The target is an OmpR/PhoB-type domain-containing protein from an unclassified Chloroflexota bacterium, and the sequence shown may be just one domain of it. The binding site lies mostly on strands and loops. The binder is a 118-residue nanobody, numbered sequentially along its chain.

Target sequence: MIRAYGIYRQGECYSSPLPPHNNNAVSSFLGGRLTINYAAHEVFLSEKKVKLTPIEYKILCQLATNQGAVVNNTDLLHRVWGPNYESDNELVKGSIHRLRHKMEDNPAIPEMILNERGVGYILRCSDSRQRPL

Starting nanobody: EVQLVESGGGLVQAGGSLRLSCAASGSTLGTALTRWYRQAPGKQRELVASIFSNDVTLYVDSVKGRFTISRDNAENTLYLQMNSLKPEDTAVYYCWDLNSLLGGESYWGQGTQVTVSS

The predicted pose of the binder on its target:
């Protein structure tokens, strides 16, 4: 799976219109390696459907809709757990850990869900490593 | 048991068109994600096009604007309309369906050969 819409276009991500305002919206990252159907709450990793908890799904969607920009911990807490959450970085860290175990080939060396040290998390929307699939 | 059977492949001159079909039996197509893949000799299988349960479609860059994926729910059949064919489109084309109604299992067709002569 070498060339898919959005993965080898000079490191750019591509998605249809952003949720939550379009139930028909989808996103595809890394040549179809990660695909999200927001209307159906479905996440696909290559040829497999991935079962995520509601929290894991919300985190993934926040990262995906930010299209390669960092989502800081405060924003993740607020958007995923609610406005009364603040400064609970361990809650975010624990949830990211569980998400990585479902999505990364090696969770200890993540390739998709990356940490921006001291700031937050980012979903890599481009594959700077040129690897055959 | 689920079967996916591709048809419509063949030999065509560059610039020509073909329409591939994938007829499903034993299950309903398109309950989650349905795709066309292709594999050229000596190369890895690659994604060509996707259609989701809500009929949203995605294409790889190399075929965008030339290929169209569609589904006929009444006929339980997936299609790939291929226009402006190029020699690099030569491959075995496979349909694939992930069926959420059957426990999330995915199924592959046997493939149909497409050969584009220059």
């Amino acid at each position: 799976m070498i060339r898919a819409y959005g993965i080898y276009r000079q490191g750019e991500c591509y998605s249809s219109p952003l949720p939550p305002h379009n139930n028909n919206a989808v996103s595809s990252f890394l040549g179809g390696r990660l695909t999200i159907n927001y209307a159906a709450h479905e996440v696909f990793l290559s040829e497999k459907k991935v079962k995520l908890t509601p929290i894991e799904y919300k985190i993934l969607c926040q990262l995906a809709t930010n299209q390669g920009a960092v989502v800081n911990n405060t924003d993740l807490l607020h958007r995923v757990w609610g406005p009364n959450y603040e400064s609970d970085n361990e809650l975010v860290k624990g949830s990211i850990h569980r998400l990585r175990h479902k999505m990364e080939d090696n969770p200890a060396i993540p390739e998709m869900i990356l940490n921006e040290r001291g700031v937050g998390y980012i979903l890599r929307c481009s594959d700077s490593r040129q690897r055959p699939l | 048991e689920v079967q996916l059977v591709e048809s419509g492949g063949g030999l065509v001159q560059a610039g020509g068109s073909l329409r591939l079909s994938c007829a499903a039996s034993g299950s309903t197509l398109g309950t989650a994600l349905t795709r066309w893949y292709r594999q050229a000799p000596g190369k890895q299988r690659e994604l060509v096009a996707s259609i989701f349960s809500n009929d949203v479609t995605l294409y790889v860059d190399s075929v965008k604007g030339r290929f169209t994926i569609s589904r006929d729910n009444a006929e339980n059949t997936l299609y790939l309309q291929m226009n402006s064919l190029k020699p690099e489109d030569t491959a075995v084309y496979y349909c694939w369906d992930l069926n959420s109604l059957l426990g999330g299992e995915s199924y592959w067709g046997q493939g149909t050969q497409v050969t584009v002569s220059s």

The site offers nonpolar surface at the target's Val26 and Phe44, polar groups at Thr35 and Asn37, and charges at Glu42, Glu47, Lys48 and Lys49. Every structure and every effect on binding here is a computer prediction, not a measurement. Each round edits the current lead, meaning the best design so far, and is judged against it.

Problem 1. Would the A32S/E105K variant be predicted to bind better or worse than the starting nanobody?

Solution. Better, and it becomes the current lead. In CDR1, Ala32 rests against the target's Phe44, whereas Ser32 hydrogen-bonds to the target's Glu42 in a shifted pose. Position 105, in CDR3, has no steady contact with either charge. The new hydroxyl is a plausible source of the gain, but the two edits are not tested apart.

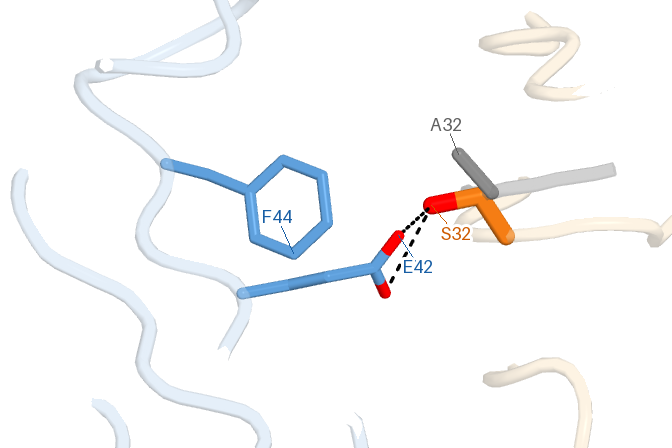
A32S is shown near the target's Glu42 and Phe44, with the old side chain gray, the new one orange and target residues blue. These views use one predicted model apiece and draw its polar contacts as dashes; some don't hold up in repeat predictions, and the text doesn't count them.

Problem 2. Is F52I/W96Y expected to bind less well than the current lead?

Solution. Yes, far less well. In the lead, Phe52 of CDR2 lies across the target's Val26, Thr35 and Asn37, and Trp96 of CDR3 leans on the target's Glu47. The variant cannot be placed reliably on the target. Both edits shrink a broad aromatic side chain, so either could remove needed packing. Neither is kept.

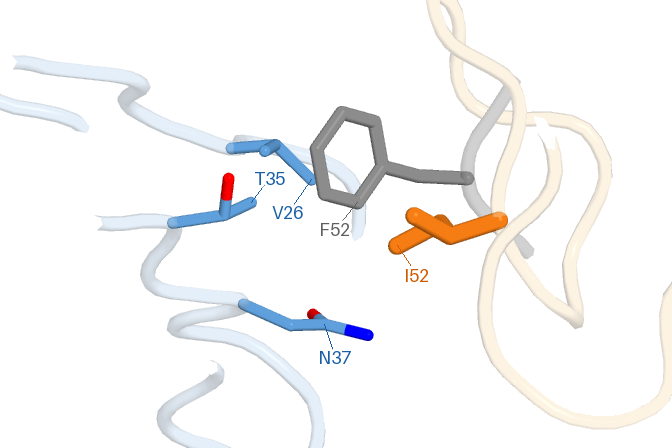
F52I is shown with the target's Val26, Thr35 and Asn37.

Problem 3. Would L98I make predicted binding weaker or stronger?

Solution. Stronger, most likely, and the edit joins the lead. Leu98 in CDR3 touches the target's Phe44, Lys48 and Lys49, while Ile98 keeps only Phe44 and Lys49, so the contacts alone do not explain the gain. Isoleucine branches closer to the backbone and may hold this stretch in a more suitable shape.

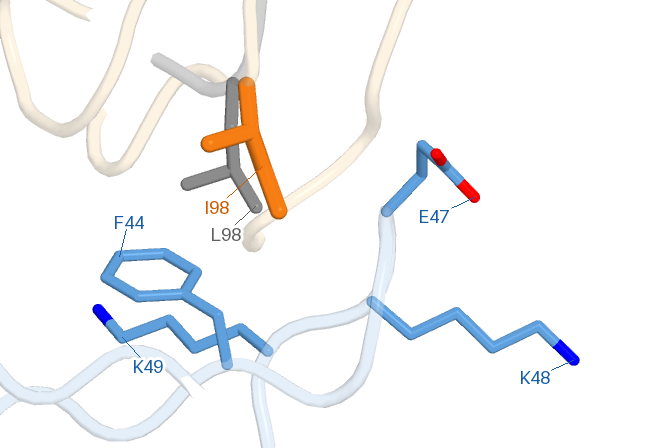
L98I is shown with the target's Phe44, Glu47, Lys48 and Lys49.

Problem 4. Imagine a binder that differs from the current lead only by S32Y. How would its computed affinity compare?

Solution. It is lower, so Ser32 stays. Tyrosine trades the hydrogen bond to the target's Glu42 for packing against Glu42, Phe44 and Lys49, and the pose moves. The binder's Ser106 gains a hydrogen bond to the backbone of the target's Glu47, but the binder's Tyr37 loses its hold on that glutamate, and its Arg35 loses a bond to the target's Ser46 backbone. The bulky ring appears to make local contacts at the expense of others.

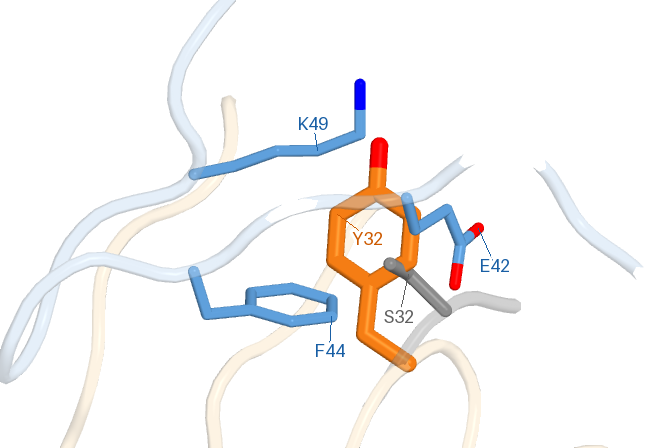
S32Y is shown with the target's Glu42, Phe44 and Lys49.

Problem 5. Is the modelled effect of F52S on affinity positive, negative or null?

Solution. Strongly negative, and the edit is dropped. No dependable pose emerges once serine replaces the CDR2 ring that covers the target's Val26, Thr35 and Asn37. This single edit shows that position 52 matters in its own right, probably because a small polar side chain leaves that patch bare.

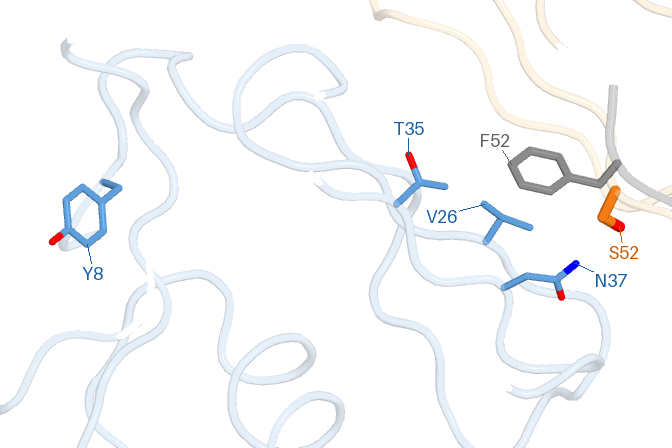
F52S is shown with the target's Tyr8, Val26, Thr35 and Asn37.

Problem 6. Is predicted binding impaired by L58I/S100D?

Solution. No, it is preserved, though without a gain the lead stands. In CDR2, Leu58 meets the target's Gly6, Tyr8 and Val26, while Ile58 meets Tyr14 and Val26. In CDR3, Ser100 only grazes the target's Glu42 and Lys49. Asp100 forms a salt bridge with that lysine but also brings a negative charge close to the glutamate, so attraction and repulsion may cancel.

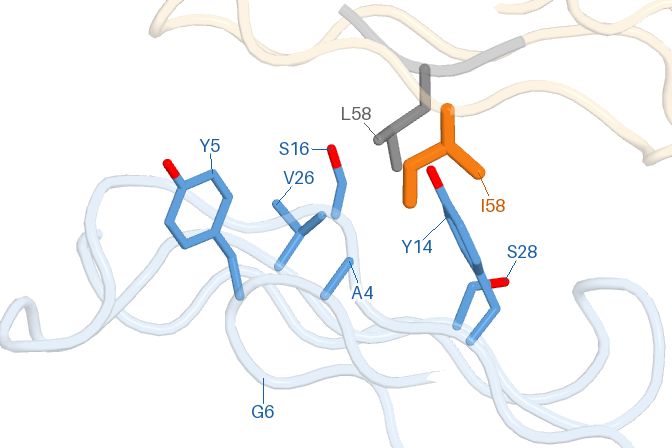
L58I is shown with target residues including Gly6, Tyr14 and Val26.

Problem 7. Would S32P/D55G be expected to bind better or worse than the current lead?

Solution. Much worse, with no trustworthy pose, and both edits are set aside. Proline lacks the hydroxyl that Ser32 offers the target's Glu42, and it constrains the CDR1 backbone. Asp55 in CDR2 has no steady contact to lose, although glycine could loosen its loop. Proline is the likelier culprit, but the pairing leaves that open.

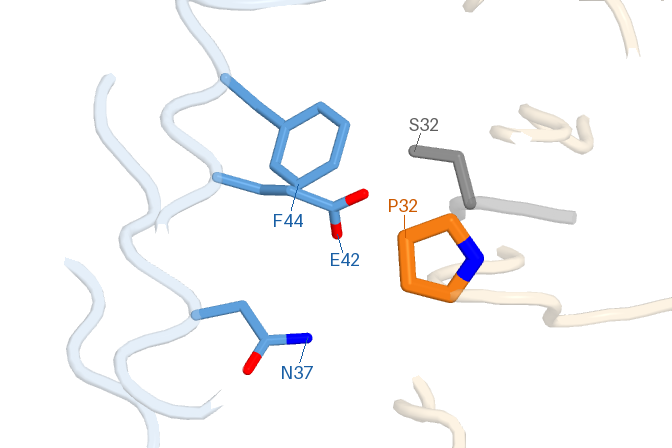
S32P is shown with the target's Asn37, Glu42 and Phe44.

Problem 8. Does the R35H variant bind less well than the current lead in the prediction?

Solution. Yes, by a wide margin, so it is not kept. The binder's Arg35, in CDR1, hydrogen-bonds to the target's Thr35 and to the backbone of its Ser46. With histidine there, the complex has no convincing arrangement. The shorter side chain probably cannot span both partners.

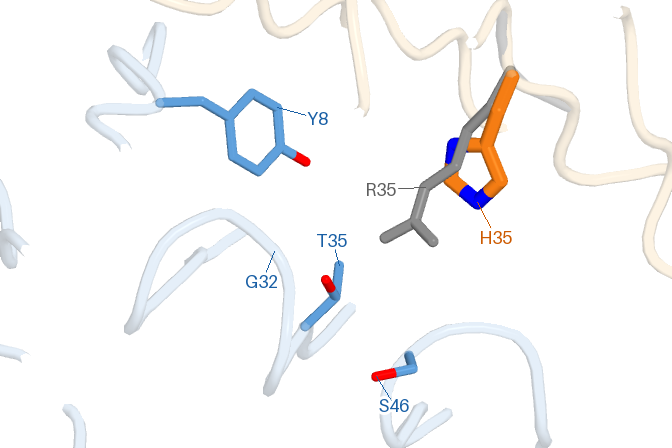
R35H, laid onto the current lead's pose, is shown with the target's Tyr8, Gly32, Thr35 and Ser46.

Problem 9. Would R35K bind more weakly or more strongly in the model?

Solution. Far more weakly, and the binder keeps Arg35. Lysine retains the positive charge and much of the length, yet yields no reliable pose. Taken with histidine, this suggests that bridging the target's Thr35 and Ser46 takes arginine's flat guanidinium group, which donates hydrogen bonds in several directions.

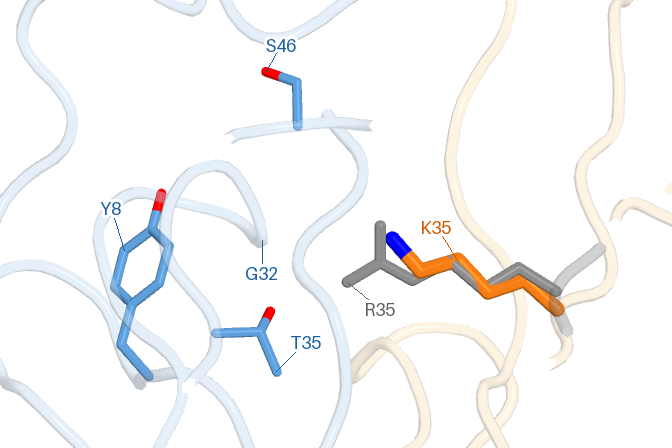
R35K is shown with the target's Tyr8, Gly32, Thr35 and Ser46.

Problem 10. Suppose the current lead changes only by S32P/I98L. How would its predicted affinity compare?

Solution. It is much lower, and the lead is unchanged. The edits remove Ser32's bond to the target's Glu42 and alter the side chain lying on the target's Phe44 and Lys49, leaving the pose uncertain. Earlier designs dock with Leu98, whereas neither Pro32 variant docks convincingly, so suspicion falls mainly on proline.

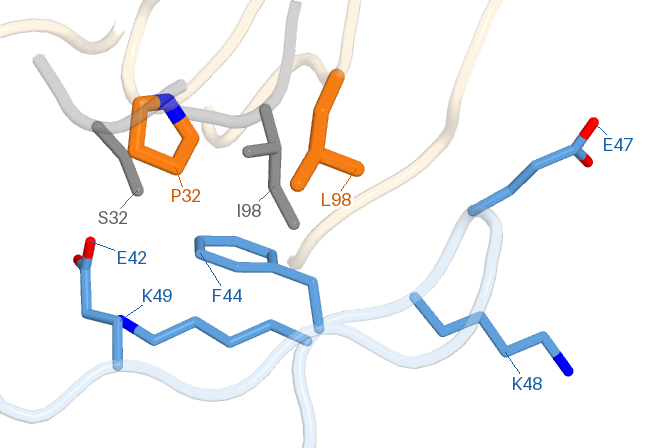
S32P/I98L is shown with the target's Glu42, Phe44, Glu47, Lys48 and Lys49.

Problem 11. Is the computed effect of L33I/Y59M on affinity positive, negative or null?

Solution. Heavily negative, and both edits are discarded. Leu33 in CDR1 sits against the target's Phe44, and Tyr59 in CDR2 makes a backbone-to-backbone hydrogen bond with the target's Tyr8. The variant has no well-defined placement. Isoleucine's branching may spoil the fit, or losing the tyrosine ring may unsettle the backbone, and this round cannot tell which.

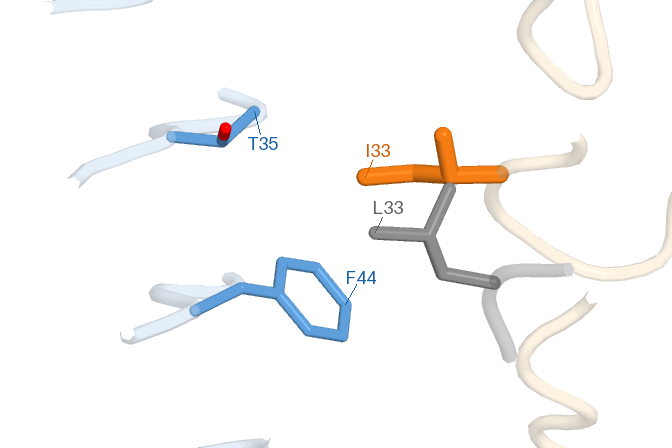
L33I is shown with the target's Thr35 and Phe44.

Problem 12. Is binding expected to be impaired by F52I/L58F?

Solution. Yes, severely, so the lead stays. These CDR2 edits take the ring away from the target's Val26, Thr35 and Asn37 and put one where Leu58 meets the target's Gly6, Tyr8 and Val26. No credible pose results. Every variant lacking Phe52 has fared badly, so the loss need not come from Phe58.

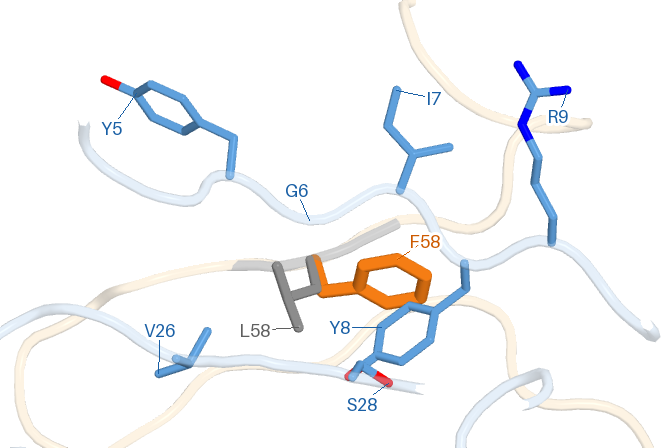
L58F, laid onto the current lead's pose, is shown with target residues including Gly6, Tyr8 and Val26.

Problem 13. Would T57V/L58Y be predicted to bind better or worse than the current lead?

Solution. Far worse, and it is not carried forward. In CDR2, Thr57 only brushes the target's Tyr5, while Leu58 nestles against Gly6, Tyr8 and Val26. The variant finds no clear pose. Since isoleucine is tolerated at 58 and both aromatic variants lose, a ring may be too bulky here, though each comes with a second edit.

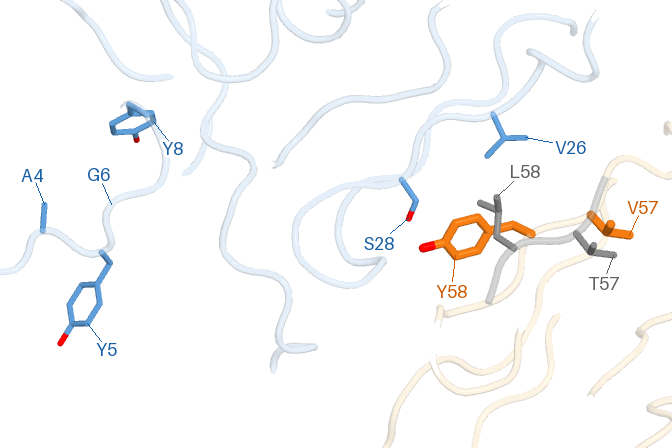
T57V/L58Y is shown with target residues including Tyr5, Gly6, Tyr8 and Val26.

Problem 14. Is N54Y/S106A modelled to bind less well than the current lead?

Solution. Yes, much less well, and neither edit is adopted. Asn54 in CDR2 hydrogen-bonds to the backbone of the target's Asn24, while Ser106 in CDR3 makes only glancing contact with the target's Glu47. The variant's position cannot be pinned down. Replacing a compact amide with a large ring seems the more disruptive change.

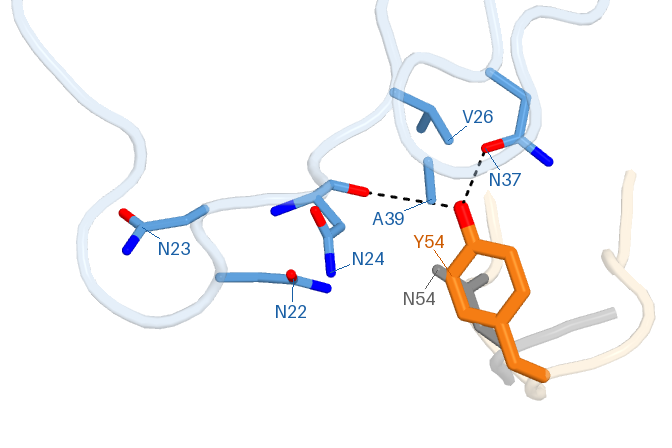
N54Y is shown with target residues including Asn23, Asn24, Val26 and Asn37.

Problem 15. Would N54L/S106M make expected binding weaker or stronger?

Solution. Far weaker, again without a dependable pose, so the lead holds. Leucine is close to asparagine in size, but its side chain cannot hydrogen-bond to the target's Asn24 backbone. That points to polarity as the need at 54. However, both variants also replace the binder's Ser106 beside the target's Glu47, which could contribute.

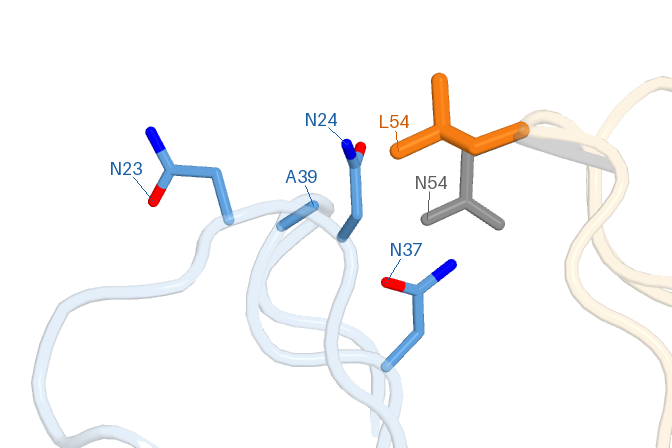
N54L, laid onto the current lead's pose, is shown with the target's Asn23, Asn24, Asn37 and Ala39.

Problem 16. Imagine the current lead altered only by V56I/G104D. How would its computed affinity compare?

Solution. It is higher, and this variant becomes the current lead. In CDR2, Val56 touches the target's Val26, and the larger Ile56 reaches Ala25 as well. In CDR3, Gly104 has no steady contact, whereas Asp104 lies against the target's Lys49 and forms a salt bridge with it. The pose shifts, and the binder's Ser32 gains a hydrogen bond to the same lysine. Extra packing and charge pairing may both help, and their shares cannot be separated.

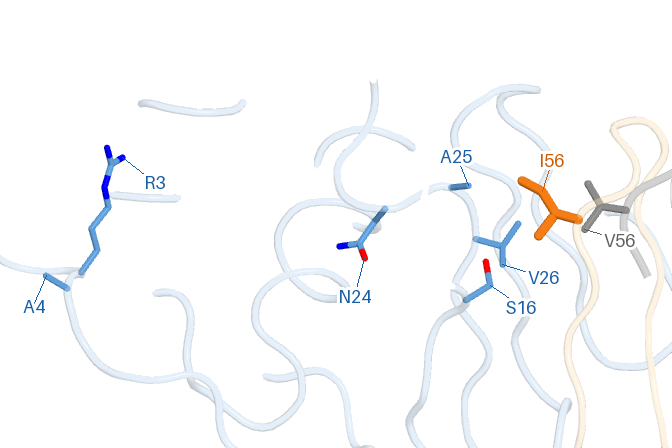
V56I is shown with target residues including Asn24, Ala25 and Val26.

Problem 17. Is the predicted effect of S106D on affinity positive, negative or null?

Solution. Essentially null, so Ser106 stays. Serine and aspartate alike only skim the target's Glu47, which may be why the added negative charge costs nothing evident. The pose shifts: the binder's Ile56 picks up the target's Tyr5, and its Leu58 exchanges the target's Tyr14 for Gly6.

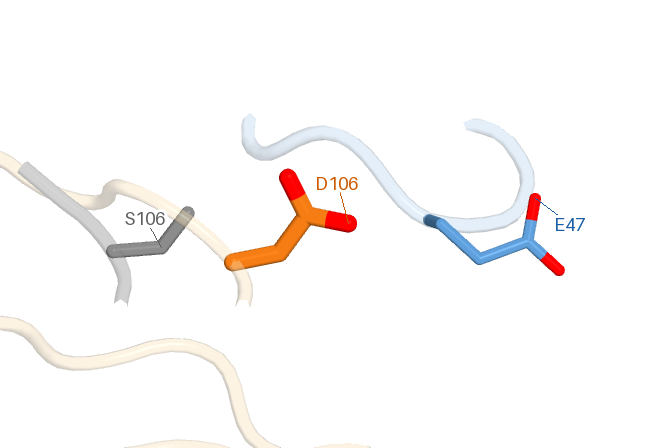
S106D is shown with the target's Glu47.

The best design overall comes from round 16 and carries A32S/V56I/L98I/G104D/E105K. It is predicted to bind far better than the starting nanobody, with moderate confidence in the modelled interface.

Final nanobody: EVQLVESGGGLVQAGGSLRLSCAASGSTLGTSLTRWYRQAPGKQRELVASIFSNDITLYVDSVKGRFTISRDNAENTLYLQMNSLKPEDTAVYYCWDINSLLGDKSYWGQGTQVTVSS

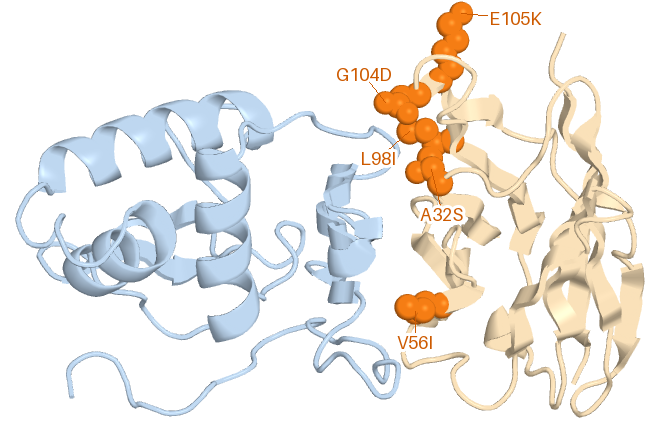
The whole final complex is shown with the target pale blue, the binder pale orange and the side chains that differ from the start as orange spheres.

For this target, the predictions favor a binder that covers two nonpolar patches and pairs with the polar groups around them. The target's Val26 patch takes an aromatic Phe52, flanked by aliphatic side chains at 56 and 58. The target's Phe44 takes Leu33 and position 98, where isoleucine does better than leucine. Arginine at binder position 35 links the target's Thr35 and Ser46, while the binder's Tyr37, Trp96 and Trp108 surround the target's Glu47. A small, polar Ser32 reaches the target's Glu42 and Lys49, and an acidic Asp104 pairs with that lysine.

The predictions argue most directly against histidine or lysine at binder position 35, serine at 52 and tyrosine at 32. With less certainty, because the edits come in pairs, they also disfavor proline at 32, isoleucine at 52, rings at 58, loss of the Asn54 amide and changing Leu33 and Tyr59 together. A new salt bridge is not enough by itself to promise a gain, so check that an acid placed near the target's Lys49 stays clear of its Glu42.